The binder covers a largely helical surface of TubR, a DNA-binding protein from Priestia. Nonpolar side chains fill the middle of this surface, and acidic ones lie at its edges. The starting design is a 90-residue helical minibinder.

Target sequence: MSDYFEEVMRKLTIEDVSILGWLFQNEANAVFKAIKKSSIADELEYSTANFRKTLNKLEAIHFIGTVTGGKEHKLYLTEYGQQAVQQAIHHGEENEEVEEI

Starting binder sequence: PPEMTPEEREELARELMEHQARMVKKTYEEFKDTPVGGAVKEALKELKKRAFRQLRRLARKGASRSELLKMLLQFLIPLFKILKIARELQ

Predicted structure:
């Protein structure tokens, strides 16, 4: 359990979190599984400015990486980004048992 | 670390619920006229209901900004899974 993750989450925006969730669900968690920047921007409907800002921030904290050298730049979750999302998912399980009530 | 005021917490919770509602609506609109539309509607309804209940509960308990944003992730993962599955089936 890392207090660092809690501190970082405090500074994230809805846009930051949305990119992380998209990459996680699409299993973009390794260089060879990276997905195109343009597909992410299209799916999440970010403005060009918001997208750039969000990517710069997520790269700076090492939650995502960029693959260059292909036709388009691609993005993936680093191990740190993967762990951040996994920790958030498990936090929900600790909070309650949602059974049908 | 500084904590949100009760007013800031309620505002963030409302902002998150509005964002989640917009995403549910957008996702449903993609599939409503397709054979999977009924199943997608059912899944989205349950996802939204759970997410709103959790956000309201956490806001009442004085949850931190980090805890509220984690709820967004817990909503987004199953939402994007529904989206992926529905696209494969249509």
């Amino acid at each position: 359990m890392s207090d660092y993750f809690e501190e970082v989450m405090r500074k994230l925006t809805i846009e930051d979190v949305s990119i992380l969730g998209w990459l996680f669900q699409n299993e973009a968690n390794a260089v060879f599984k990276a997905i195109k920047k343009s597909s992410i921007a299209d799916e999440l409907e970010y403005s060009t400015a918001n997208f750039r800002k969000t990517l710069n921030k997520l790269e700076a904290i090492h939650f995502i990486g960029t693959v260059t050298g292909g036709k388009e730049h691609k993005l993936y979750l680093t191990e740190y980004g993967q762990q951040a999302v996994q920790q958030a998912i498990h936090h929900g399980e600790e909070n309650e048992e949602v059974e049908e009530i | 670390p500084p904590e949100m005021t009760p007013e800031e917490r309620e505002e963030l919770a409302r902002e998150l619920m509005e964002h989640q509602a917009r995403m549910v609506k957008k996702t449903y609109e993609e599939f409503k006229d397709t054979p999977v539309g009924g199943a997608v509607k059912e899944a989205l309804k349950e996802l939204k209901k759970r997410a709103f209940r959790q956000l309201r509960r956490l806001a009442r308990k004085g949850a931190s900004r980090s805890e509220l944003l984690k709820m967004l992730l817990q909503f987004l993962i199953p939402l994007f899974k529904i989206l992926k599955i529905a696209r494969e089936l249509q």

Binder helix 3 makes most of the starting contacts, lying across target Met9, Val17, Trp22 and Ala88, while helix 1 meets target Ile14 and Glu45. All structures and binding outcomes here are computed predictions, not measurements. Each mutant is built on the running best, initially the starting design.

## Mutant 1: S66D, K70V, L83I

The modeled interaction loses much of its strength against the running best. No reliable pose emerges, but the changes remove a hydrogen bond and a salt bridge that binder Ser66 and Lys70 make with target Glu6. Aspartate may also repel that glutamate.

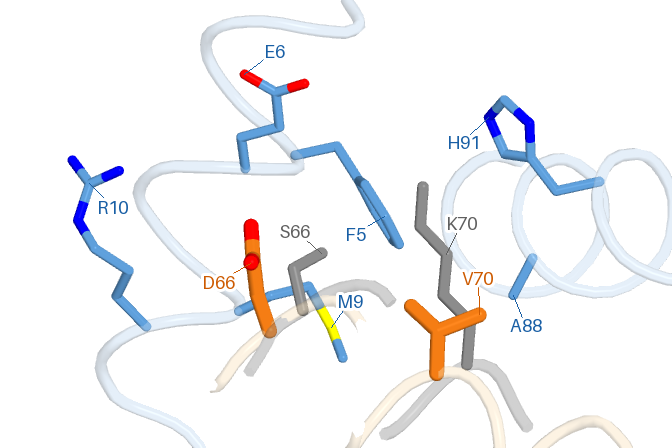
K70V and S66D (old side chains gray, new orange) near target Glu6, Met9 and His91 (blue). The close-ups each come from a single predicted structure, whose polar contacts are dashed; a bond that most other predictions lack is treated as absent in the text.

## Mutant 2: R57K, L72E, F80T

The predicted effect is strongly unfavorable for binding. Binder Phe80 covers target Gly21, Trp22, Gln25 and Leu44, whereas the small threonine reaches only Gln25. Binder Glu72 hydrogen-bonds to target Ser18 but puts a charge against nonpolar Ile14 and Val17. Either change could be costly; binder Lys57 only grazes the target.

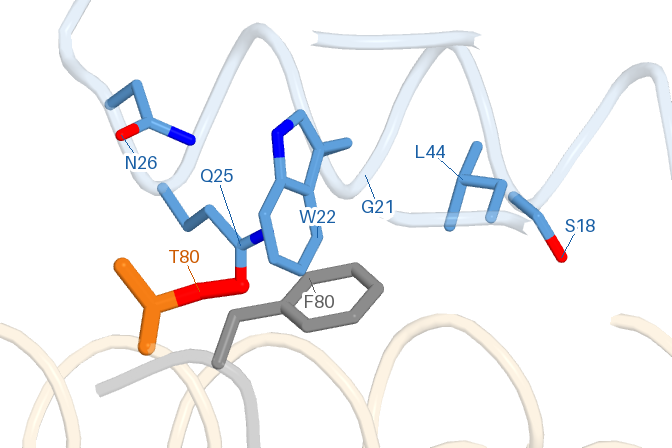
F80T near target Gly21, Trp22, Gln25 and Leu44.

## Mutant 3: K26L, L73K, F80V

Of the two designs, the running best is predicted to bind far better, and the mutant cannot be placed with confidence. Plausible causes are the lost salt bridge from binder Lys26 to target Glu45, the missing Phe80 ring, and a charge where binder Leu73 rests on target Val17, Val85 and Ala88.

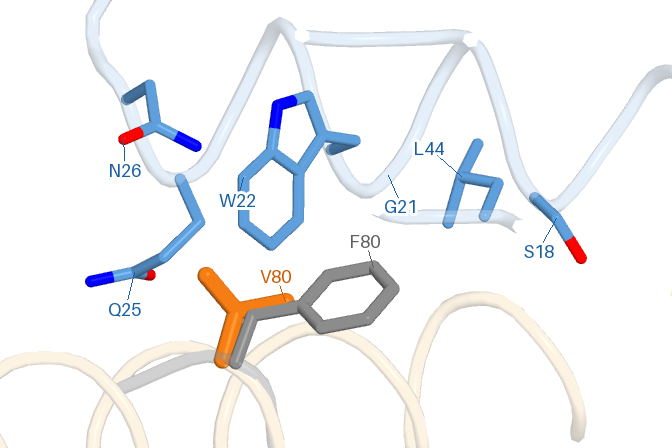
F80V, laid onto the earlier design's pose, near target Gly21, Trp22 and Leu44.

## Mutant 4: K26Y, R65Y, S66Y

The computed interaction is much weaker than that of the running best, and its geometry is uncertain. Bulky rings replace the binder's polar partners for target Glu45, Glu6 and the backbone of Arg10 and Leu12, so lost bonds or crowding may be responsible.

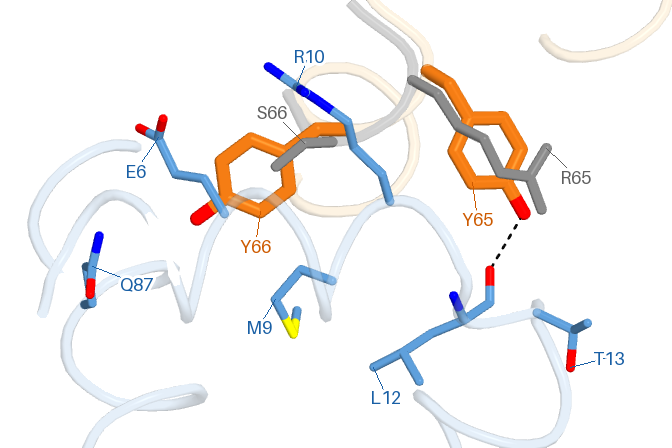
S66Y and R65Y near target Glu6, Arg10 and Leu12.

## Mutant 5: Q54H, L69F, M71S

The predicted effect is neutral, and the starting design stays. Binder Phe69 leaves target Met9 but spreads across Leu12, Thr13, Ile14 and Val17, suggesting room for a larger nonpolar group. Binder His54 meets target Gly92 and Glu96, while Ser71 makes no lasting contact. The binder's lost contacts from Leu73 and Gln74 to target Ala88 may offset the gains.

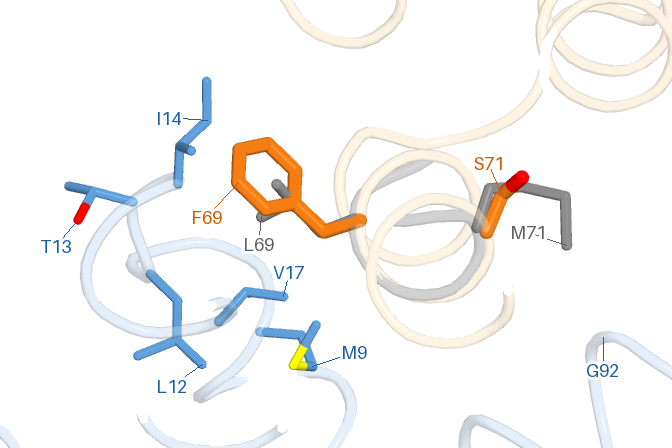
L69F and M71S with target Leu12, Ile14, Val17 and Gly92.

## Mutant 6: L58K, L69N, K70L

The running best is the better predicted binder of the two. Binder Asn69 trades nonpolar contact with target Met9 and Leu12 for a backbone hydrogen bond, and binder Arg65 releases the same stretch. Binder Leu70 gives up the salt bridge to target Glu6. The new contact between binder Lys58 and target Asn95 apparently does not compensate.

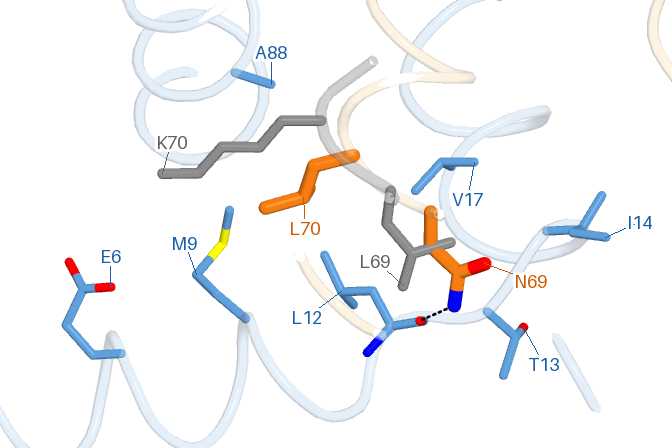
K70L and L69N near target Glu6, Met9, Leu12 and Ala88.

## Mutant 7: K26R, Q74Y, L83R

The modeled interaction gains greatly in strength, and this mutant becomes the running best. Where binder Gln74 bonds to the backbone of target Ala88, tyrosine lies along Ile89, Gly92, Glu93 and Glu96 and hydrogen-bonds to Glu96. Binder Arg26 keeps the salt bridge to target Glu45 and adds bonds to the backbone of Asp42 and Glu43. Binder Arg83 leaves target Trp22 to pair with Glu43. Broader packing and better charge matching may both contribute.

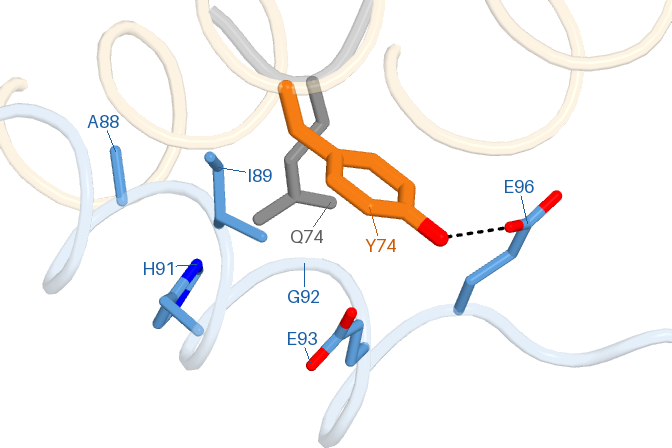
Q74Y near target Ile89, Gly92, Glu93 and Glu96.

## Mutant 8: M71A, F80K, K84G

These changes are predicted to be strongly unfavorable. Binder Lys80 finds a salt bridge with target Glu27 but abandons Gly21, Trp22 and Leu44, probably a poor exchange for aromatic packing. Binder Ala71 loses target Gly92 and Asn95, and the flexible Gly84 may loosen helix 3.

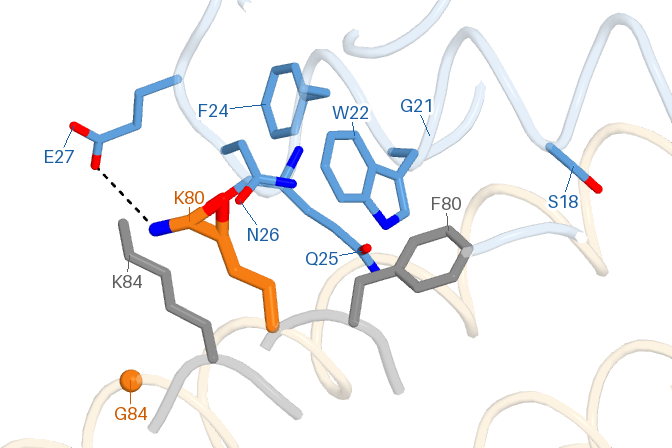
F80K and K84G near target Trp22, Gln25 and Glu27.

## Mutant 9: L16M, Y74N, R83K

Between this mutant and the running best, the latter is expected to bind far better. Binder Met16 still touches target Ile14, and Lys83 keeps the salt bridge to target Glu43, though not the backbone bond. The short Asn74 reaches only target Gly92, making loss of the tyrosine the likeliest cause.

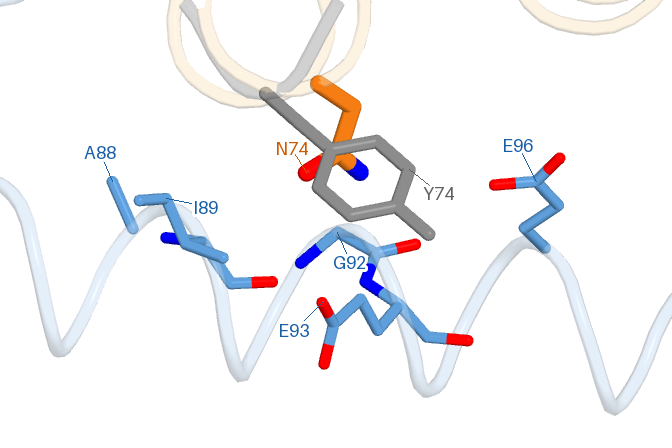
Y74N near target Ile89, Gly92 and Glu96.

## Mutant 10: L12F, K70L, R87K

The predicted interaction gains strength, and this mutant is carried forward as the running best. Binder Leu70 forgoes target Glu6 and sits among Met9, Gln87, Ala88 and His91, a setting that may suit an uncharged side chain. Binder Leu69 gains contact with target Leu12 and Thr13. Binder Lys87 keeps the salt bridge to target Glu43, and Phe12 has no stable partner. K70L also occurs in mutant 6, which suggests that its companions caused that decline.

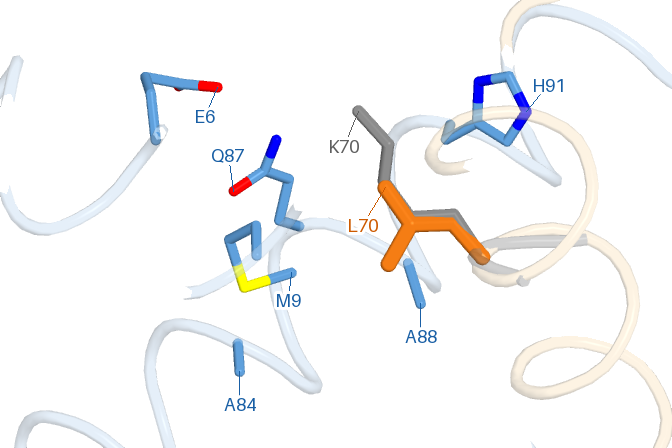
K70L near target Met9, Gln87, Ala88 and His91.

## Mutant 11: K61I, L73R, K87R

The computed effect is strongly unfavorable, with no dependable pose. Binder Lys61 is peripheral and K87R restores a starting residue, so suspicion falls on Arg73. It brings a long, charged side chain to the nonpolar patch of target Val17, Val85 and Ala88.

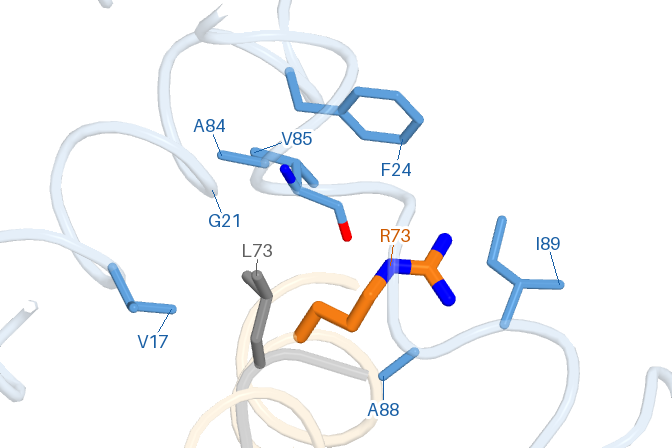
L73R near target Val17, Val85 and Ala88.

## Mutant 12: L16F, F75K, I77V

Of the pair, the running best is by far the better predicted binder. Shortening binder Ile77 to valine keeps target Phe24 but loses Ile89, and binder Phe16 only brushes target Ile14. Binder Lys75 replaces ring packing against target Glu96 with a salt bridge, which seems not to repay the looser fit.

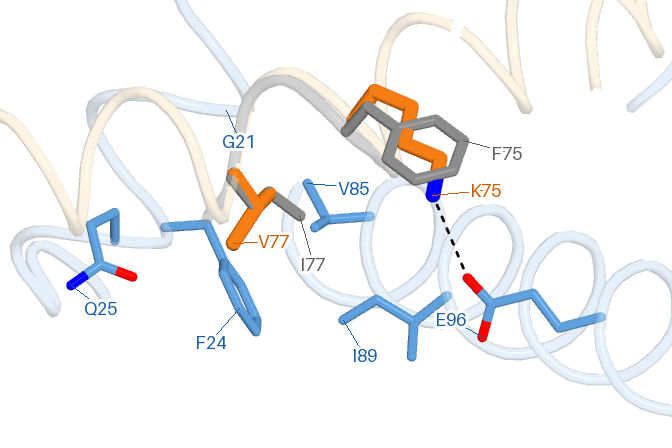
I77V and F75K near target Phe24, Ile89 and Glu96.

## Mutant 13: R50K, R57H, R65Y

The modeled interaction keeps about the strength of the running best, which stays. Binder Tyr65 rests on target Arg10 and retains the bond to the Leu12 backbone. The helix 2 changes remove a salt bridge to target Glu96 and a bond to the Asn95 backbone, suggesting that these links add little.

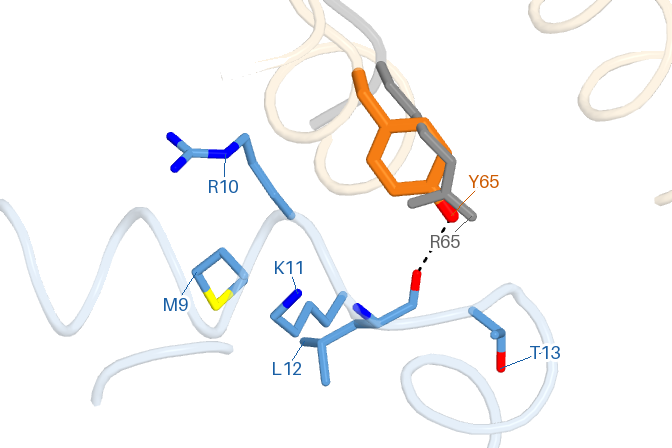
R65Y near target Arg10, Lys11 and Leu12.

## Mutant 14: Q54A, K81R, R83K

The expected effect on binding is neutral, so the changes are not kept. Binder Ala54 loses target Glu96 at no evident cost. The other two changes preserve positive charge and their contacts, binder Arg81 with target Gln25 and binder Lys83 with target Glu43. Tolerance of R83K here further implicates Y74N in mutant 9.

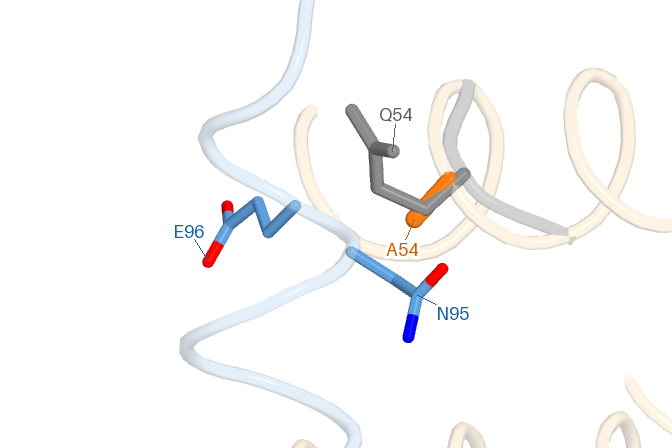
Q54A near target Asn95 and Glu96.

## Mutant 15: L73I, Y74H, I77F

The prediction favors the running best over this mutant by a wide margin. Binder Ile73 loses target Val85, and binder Phe77 loses target Phe24. Binder His74 keeps the hydrogen bond to target Glu96 but no longer reaches Ile89. The chemistry changes only modestly, so side-chain shape probably matters here.

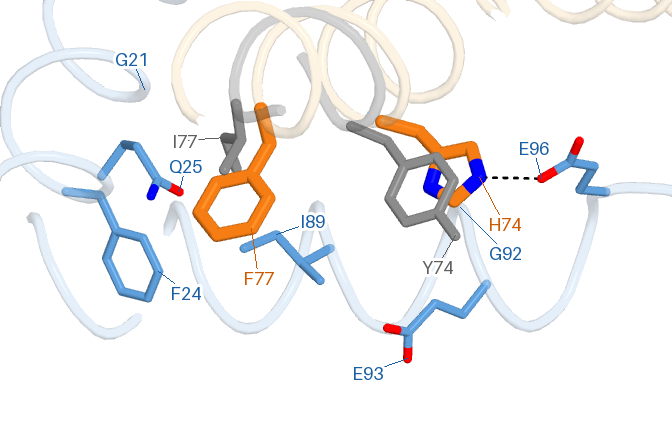
Y74H and I77F near target Phe24, Ile89 and Glu96.

## Mutant 16: S66D, E67R, K84L

The computed interaction roughly matches the running best and does not displace it. Binder Asp66 sits near the like charge of target Glu6. Any repulsion may be balanced by an added hydrogen bond from binder Arg67 to target His91, and by binder Leu84 settling against target Trp22, Gln25 and Asn26.

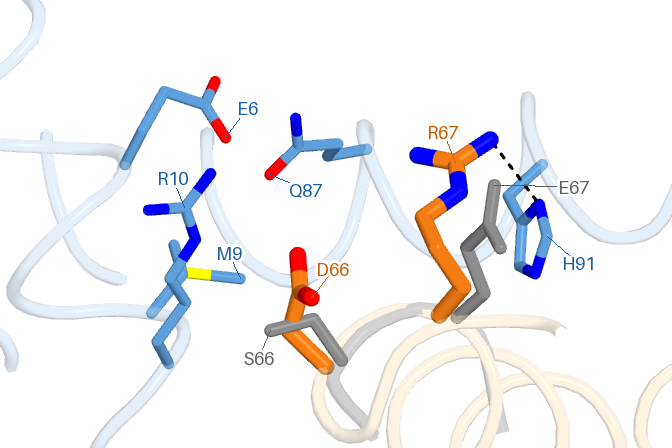
E67R and S66D near target Glu6, Arg10 and His91.

## The final design and its interface

The overall best is mutant 10, which is predicted to bind far better than the starting design, with a confidently modeled interface. It carries L12F, K26R, K70L, Q74Y, L83R and R87K.

Final binder sequence: PPEMTPEEREEFARELMEHQARMVKRTYEEFKDTPVGGAVKEALKELKKRAFRQLRRLARKGASRSELLLMLLYFLIPLFKIRKIAKELQ

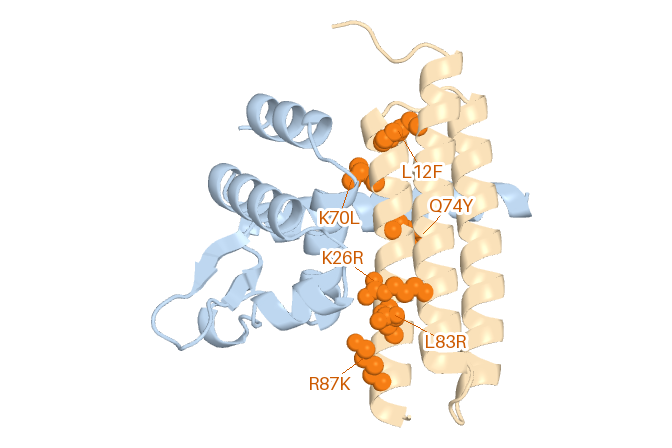
The final complex, with the target pale blue, the binder pale orange and side chains that differ from the start as orange spheres.

Because every mutant combines changes, preferences at single positions are inferences. The predictions favor a closely fitted nonpolar face on binder helix 3: Leu73 against target Val17, Val85 and Ala88, Ile77 between target Phe24 and Ile89, and Phe80 over target Gly21 and Trp22. Binder Tyr74 extends this face toward target Glu96, while leucine at 70 and a sizeable nonpolar residue at 69 suit its other end.

At the acidic edge formed by target Glu43 and Glu45, the predictions favor positive side chains at binder positions 26, 83 and 87. Binder positions 50, 54, 57 and 65 to 67 appear more permissive, at least in the final design. The changes to avoid are charge at 73, loss of the ring at 80, and smaller or reshaped side chains at 73, 74 and 77. New salt bridges do not rescue predicted binding in the mutants that give up this packing.